# Nanobody variants against UPF0102 protein A2Y75_05865

The nanobody covers one face of a helix, along with nearby strands, on UPF0102 protein A2Y75_05865 from Actinomycetota. This surface mixes aromatic rings with positively charged side chains. All structures and binding effects described here come from computation rather than measurement.

Target sequence: MRNMGLRQIGIAGEDKACRFLRWHGYHILERNYRSPFGELDIIASRGKWLVFCEVKARSSGERDMALAAVDGTRQQRMARAASHYLSAKGNNEKDCRFDVIALLKDGAKWRIEHVKDAFEVSQS

Starting nanobody: EVQLVESGGGLVQPGRSLTLSCAASGFTFSIVDMGWYRQAPGKQRELVAAILDDFIRYADSVKGRFTISRDNAKNSIYLQMNSLRPEDTALYYCAAIYIGSYDLYWGQGTQVTVSS

Co-folded model of the target and the binder:
């Protein structure tokens, strides 16, 4: 319960993140992709990119510190889920990327920031 | 049948204003996100503004000058374009994207030309 707003925002925030990505030309391939060892909030593609996204909710006071803050355990879980996805798909010729979609509460309104290439892991 | 009909385009001088309108029909208006794209000659189509419930996204090039609005009672969206510049010259398309399916629909476009 340390970030109490994250759970309440997560489902609605994931929906907004997908709609935001679609308006920016991404094709949404999967939502809430599950594997035995990890999960991915969104899998999307645009051009040569295959993108594995984490959706995070934040208050305005934490903007700079939390935009790319996916801890090592979460990064590992995302990497394992991405590997599982790629294995199930067979051949993949797209470049892979891990992104964060940050929903920032600024007063009564929400803002969405897309942090591309938020961290790197080995694909295999 | 989904239909999007733009209007309000025209020839205007730099610094002036225009309001674009888009009337939508053939679907339940509450299950779509609405927005505007534009395409200048020789360039790729680009997002201008989108309205997703209570969230609005503007392209950086138009922030502070353009305002999108939505009137659900009239099944319409509007783009108020202030302080127009020659680089705003483009064919402006109304677009709708279904929530959930992400199916995209376009209007025919309305031409905006900004020149002295």

Numbering runs sequentially along each chain and follows no antibody scheme. The target helix presents Lys16, Arg19, Phe20, Arg22, Trp23 and His24, with Trp110 and Ile112 on a neighboring strand. Every mutation is in the binder, and each mutant is built on and compared with the current lead, the best design up to that point.

## 1. Tyr102Asn

What Tyr102Asn produces is far weaker predicted binding. In CDR3, the tyrosine lies against target Cys18, Arg22 and Ile28, hydrogen-bonds to target Arg31 and has a backbone hydrogen bond with Arg22. The mutant yields no reliable model of the complex, probably because a small amide cannot replace the ring's broad surface. The starting design remains the current lead.

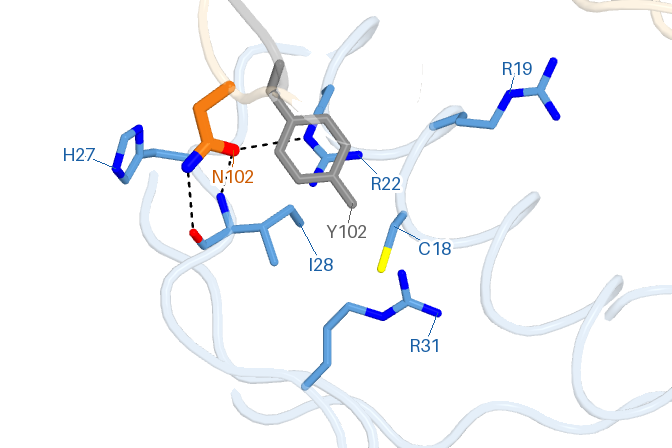
Tyr102Asn, with the old side chain in gray, the new one in orange and target residues, including Cys18, Arg22, Ile28 and Arg31, in blue. Here and below, any dashes link polar atoms that lie close in one sampled model; only those that persist from model to model count as bonds in the text.

## 2. Asp33Met and Phe55Ile

The Asp33Met/Phe55Ile mutant seems, by prediction, to bind much less strongly than the current lead. Asp33 in CDR1 forms a salt bridge with target Arg19 and touches Trp23, while Phe55 in CDR2 rests on target Phe20, Trp110, Arg111 and Ile112. Methionine removes the charge and isoleucine the ring. The mutant cannot be placed with confidence, and either change could be responsible.

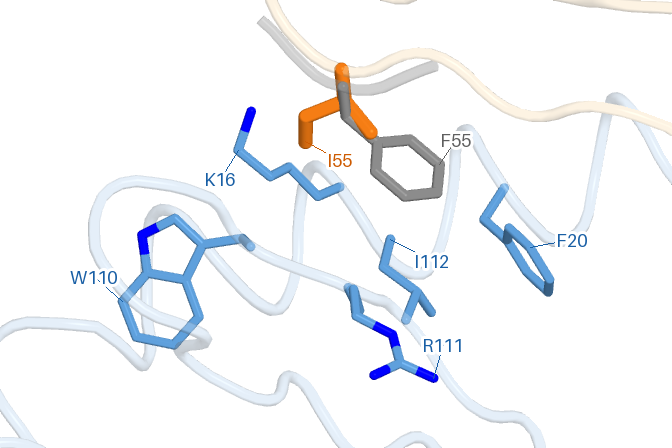
Phe55Ile overlaid on the current lead's pose, near target Phe20, Trp110 and Ile112.

## 3. Ile97Ser and Tyr102Glu

The Ile97Ser/Tyr102Glu mutant's computed affinity decreases sharply. Ile97 in CDR3 sits against target Arg22 and Trp23, so both mutations remove nonpolar surface around Arg22. No dependable complex emerges, suggesting that a negative charge near the target's arginines does not make up for the lost packing.

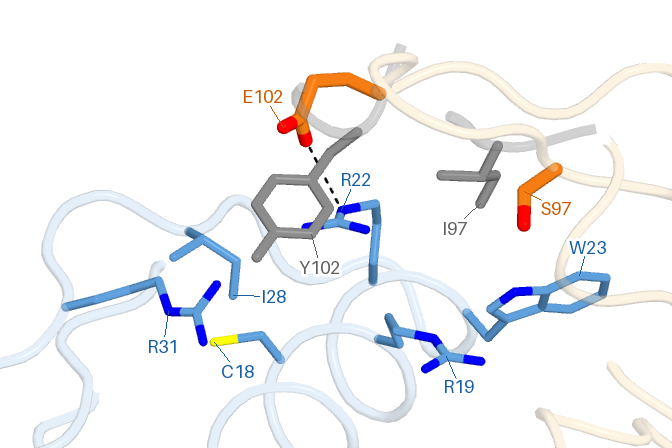
Tyr102Glu and Ile97Ser with target Arg22, Trp23, Ile28 and Arg31.

## 4. Asp33Ile and Leu52Glu

Under Asp33Ile and Leu52Glu, predicted affinity moves steeply downward. Binder Asp33 and Leu52, in CDR2, both contact target Arg19 and Trp23. The mutations effectively swap the acidic and hydrophobic positions, leaving the binding mode uncertain. Where each kind of side chain sits appears to matter.

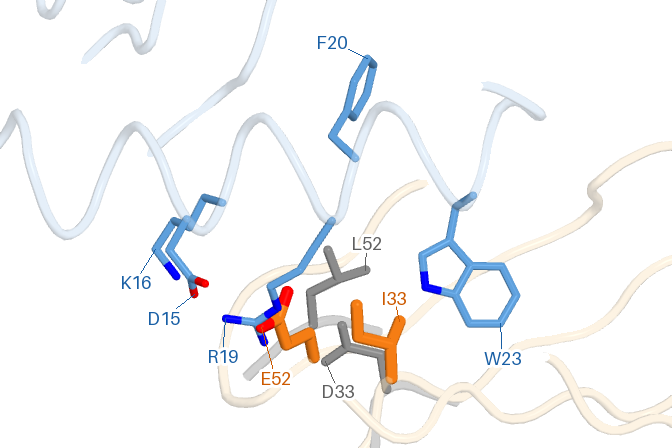
Leu52Glu and Asp33Ile superimposed on the current lead's pose, beside target Arg19, Phe20 and Trp23.

## 5. Asp33Glu and Tyr102Asn

Relative to the current lead, Asp33Glu with Tyr102Asn is predicted to strongly disfavor complex formation. Glutamate keeps the charge that pairs with target Arg19, but no trustworthy structure shows whether that bridge survives. Tyr102Asn is already very damaging alone, so this mutant says little about Asp33Glu.

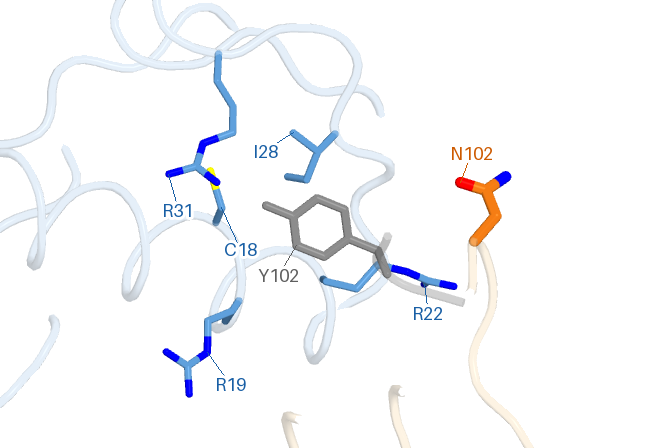
Tyr102Asn laid onto the current lead's pose, with target Cys18, Arg22, Ile28 and Arg31.

## 6. Phe55Leu

Phe55Leu, compared with the current lead, produces tighter modelled binding. Leucine keeps the contacts with target Trp110 and Ile112 but gives up Phe20 and Arg111. Nearby, binder Asp54 gains a backbone-to-backbone hydrogen bond with target Trp110, while binder Arg57 loses its hydrogen bond to target His24. The smaller side chain may let CDR2 settle against the strand. This mutant becomes the current lead.

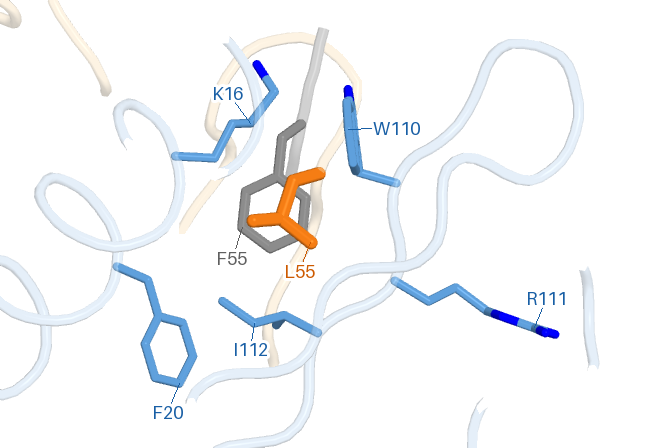
Phe55Leu among target Lys16, Phe20, Trp110 and Ile112.

## 7. Met34Leu and Ala95Met

What Met34Leu and Ala95Met produce is much weaker computed binding. Met34 in CDR1 only grazes target Trp23, whereas Ala95 in CDR3 lies directly against it. The mutant has no convincing bound arrangement. A long methionine at position 95 plausibly crowds the tryptophan, although Met34Leu may also contribute.

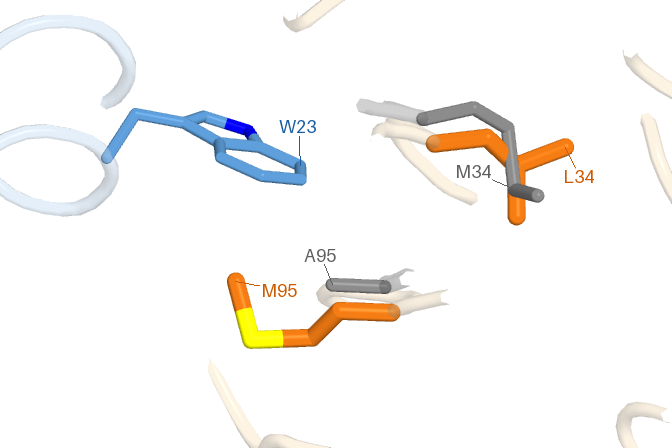
Ala95Met and Met34Leu beside target Trp23.

## 8. Ile99Asn and Tyr102Phe

The Ile99Asn/Tyr102Phe mutant is expected to bind far less strongly than the current lead. Ile99 in CDR3 leans on target Arg19, and asparagine makes that position polar. Phenylalanine keeps the ring that meets target Cys18, Arg22 and Ile28 but drops the hydroxyl. The new contacts cannot be modelled reliably, and the two effects cannot be separated.

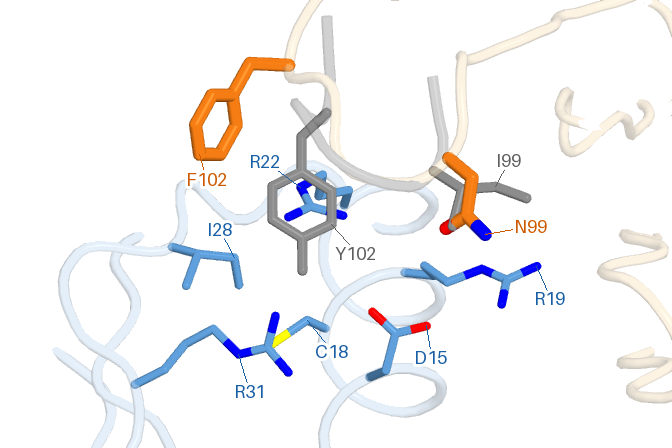
Tyr102Phe and Ile99Asn with target Arg19, Arg22, Ile28 and Arg31.

## 9. Asp33Tyr

The Asp33Tyr mutant's predicted affinity decreases greatly. Tyrosine cannot form the salt bridge with target Arg19, and it brings a bulky ring next to target Trp23. No credible placement results. This single change shows that position 33 is sensitive, whether through charge, size or both.

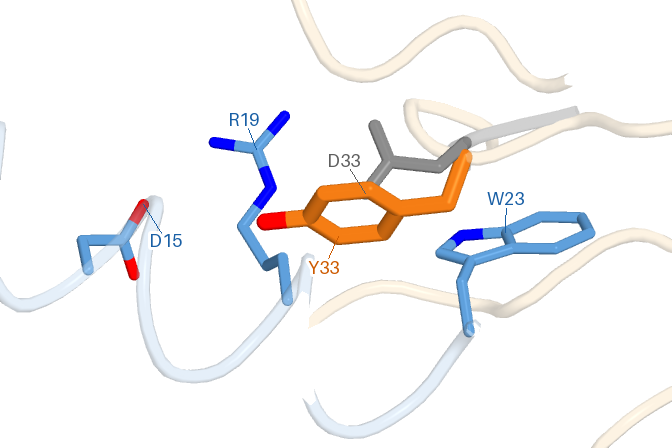
Asp33Tyr overlaid on the current lead's pose, near target Asp15, Arg19 and Trp23.

## 10. Leu104Gln

Under Leu104Gln, computed affinity hardly moves. The leucine in CDR3 just brushes target Arg22, and glutamine adds a hydrogen bond to it. That bond may only repay the cost of taking both polar groups from water. The current lead is unchanged.

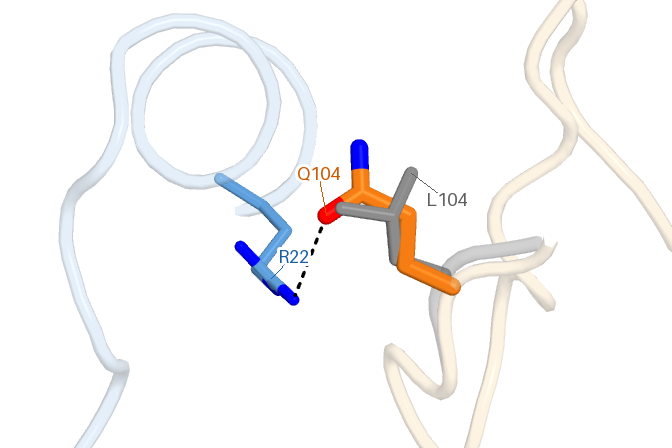
Leu104Gln next to target Arg22.

## 11. Ala50Asn

Relative to the current lead, Ala50Asn is predicted to disfavor complex formation. This CDR2 position touches target Trp23 before and after, so the contacts alone do not explain the decline. A polar amide may be poorly accommodated against the indole ring.

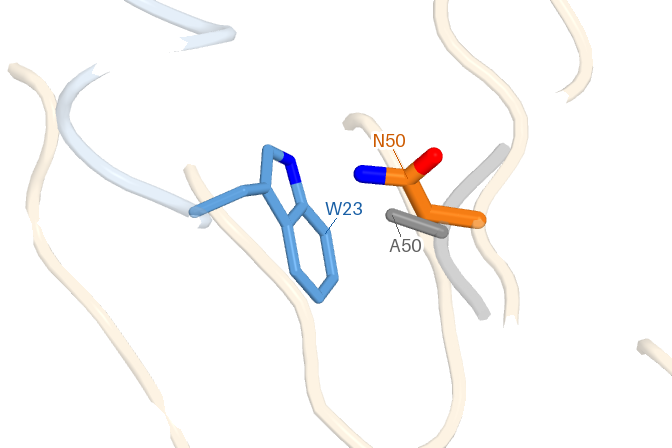
Ala50Asn next to target Trp23.

## 12. Ala50Val and Leu104Gln

Ala50Val with Leu104Gln produces tighter predicted binding than the current lead. Valine keeps the contact with target Trp23, and glutamine both hydrogen-bonds to and lies along target Arg22. Binder Leu52 trades target Trp23 for Phe20. Since Leu104Gln alone is about neutral, valine's added nonpolar surface probably helps, by itself or together with the glutamine. Both mutations enter the current lead.

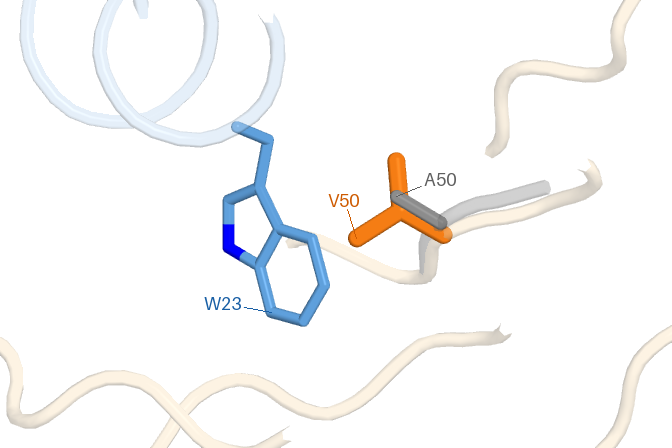
Ala50Val beside target Trp23.

## 13. Ile99Val

What Ile99Val produces is essentially unaltered modelled binding. Valine rests on target Arg19 as isoleucine does, so the extra carbon appears dispensable. The current lead keeps isoleucine.

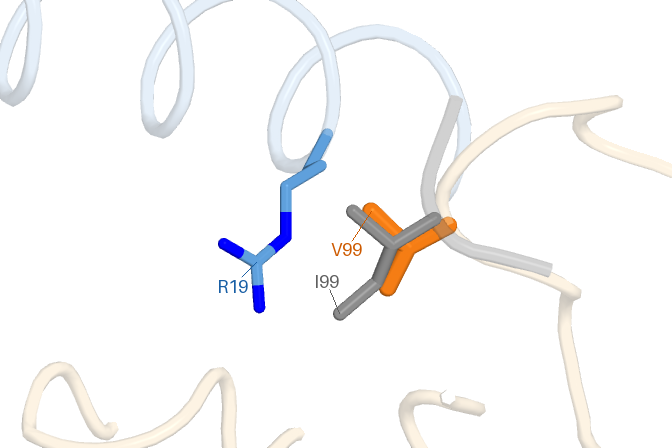
Ile99Val beside target Arg19.

## 14. Met34Leu and Leu52Asn

The Met34Leu/Leu52Asn mutant seems, in the prediction, to bind much less strongly than the current lead. Binder Leu52 here covers target Arg19 and Phe20, while binder Met34 scarcely reaches target Trp23. The mutant has no well-defined binding mode. Losing the hydrophobic contact at position 52 is a plausible cause, but Met34Leu also features in mutant 7 and cannot be cleared.

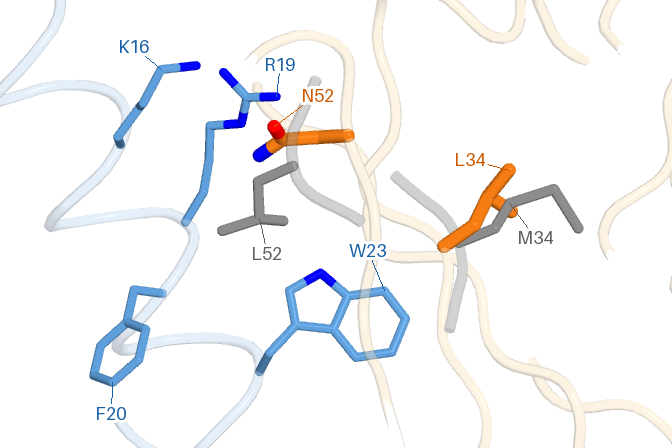
Leu52Asn and Met34Leu laid onto the current lead's pose, with target Arg19, Phe20 and Trp23.

## 15. Asp54Arg and Gln104Ile

The Asp54Arg/Gln104Ile mutant's expected affinity decreases sharply. Asp54 in CDR2 forms salt bridges with target Lys16 and Lys105, besides its backbone bond to target Trp110. Arginine would probably repel those lysines, and isoleucine cannot make glutamine's hydrogen bond to target Arg22. No reliable complex is available to check either explanation.

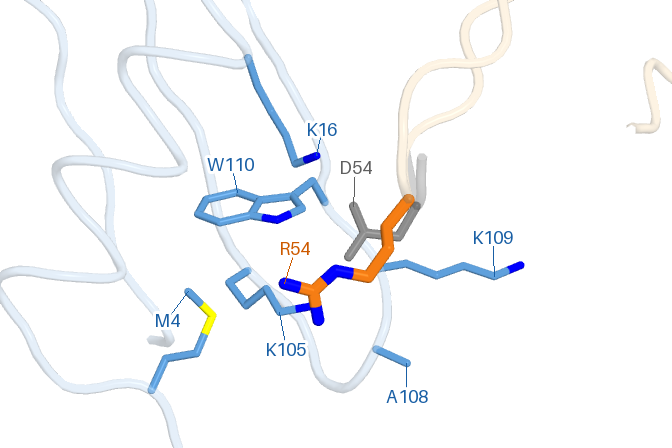
Asp54Arg superimposed on the current lead's pose, near target Lys16, Lys105 and Trp110.

## 16. Asp33Glu and Arg57Leu

Under Asp33Glu and Arg57Leu, predicted affinity moves far downward. Glutamate keeps the salt bridge with target Arg19 and adds a hydrogen bond to Trp23. In CDR2, Leu57 stays on target Phe20 but lacks arginine's hydrogen bond to the target's Ile112 backbone. Binder Leu52 shifts from target Phe20 to Trp23, and binder Asp54 gains a hydrogen bond to target Trp110.

In CDR3, Ile97 loses target Arg22 and Tyr102 loses target Ile28. The longer glutamate may nudge the binder out of position, though the contacts do not fully explain so large a drop.

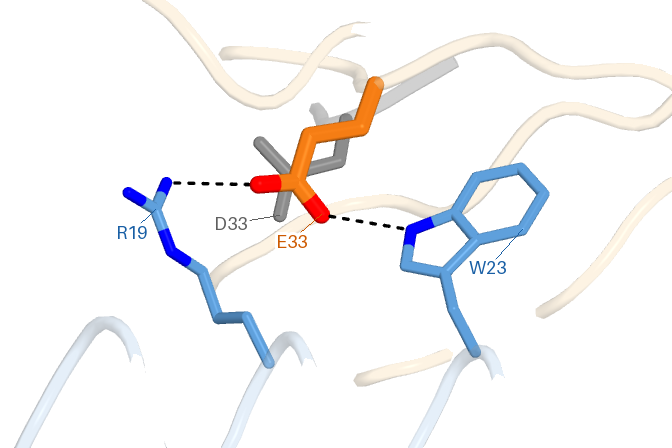
Asp33Glu with target Arg19 and Trp23.

## 17. Val50Ala and Arg57Leu

Relative to the current lead, Val50Ala with Arg57Leu is predicted to favor complex formation. The restored alanine still touches target Trp23, and Leu57 keeps target Phe20 while giving up the bond to Ile112. Again, binder Leu52 moves from target Phe20 to Trp23 and binder Asp54 gains a hydrogen bond to target Trp110, but here the CDR3 contacts survive.

Leucine may suit this aromatic, positively charged surface better than arginine, although neither mutation is tested alone. The result also points to Asp33Glu as the likelier problem in mutant 16. Both mutations are carried forward.

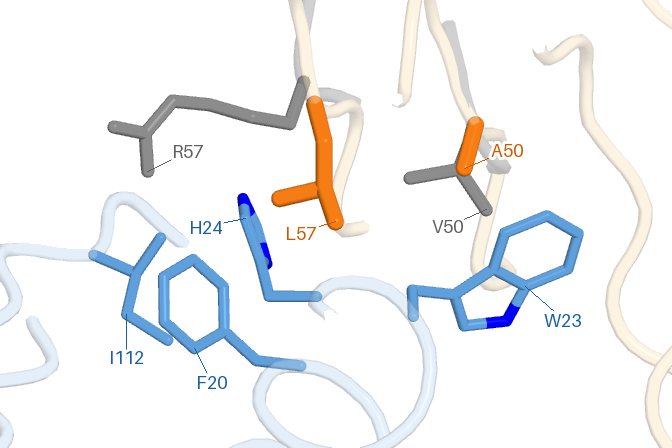
Arg57Leu and Val50Ala with target Phe20, Trp23, His24 and Ile112.

## The resulting design

Mutant 17 is the best design overall. It differs from the start by Phe55Leu, Arg57Leu and Leu104Gln, and is predicted to bind far better, with a confidently modelled interface.

Final nanobody: EVQLVESGGGLVQPGRSLTLSCAASGFTFSIVDMGWYRQAPGKQRELVAAILDDLILYADSVKGRFTISRDNAKNSIYLQMNSLRPEDTALYYCAAIYIGSYDQYWGQGTQVTVSS

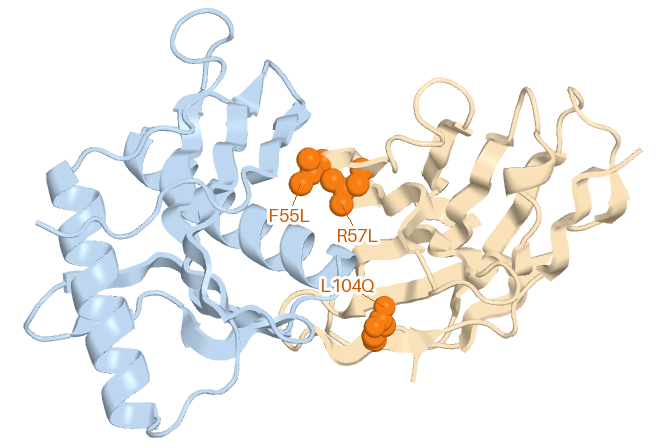
The whole final complex, with the target in pale blue, the binder in pale orange and side chains that differ from the start as orange spheres.

## What this target wants from a binder

The predictions favor a close-fitting, largely nonpolar pocket around target Trp23, formed by binder Tyr37, Leu47, Ala50, Leu52, Ala95 and Ile97. The first two are framework residues that no mutant varies. Position 50 accepts alanine or valine but fares worse with asparagine.

They also favor acids opposite the target's positive charges: binder Asp33 and the untested Asp53 at target Arg19, and binder Asp54 at target Lys16 and Lys105. CDR2 does best with leucine at 55, against target Trp110 and Ile112, and the best design has leucine at 57, against target Phe20. CDR3 does best with tyrosine at 102, beside target Arg22, and accepts isoleucine or valine at 99 and leucine or glutamine at 104.

The predictions argue most consistently against replacing binder Asp33 or Tyr102. On the less direct evidence of paired mutations, they also disfavor bulk at 95, positive charge at 54, and polar side chains at 52, 97 and 99.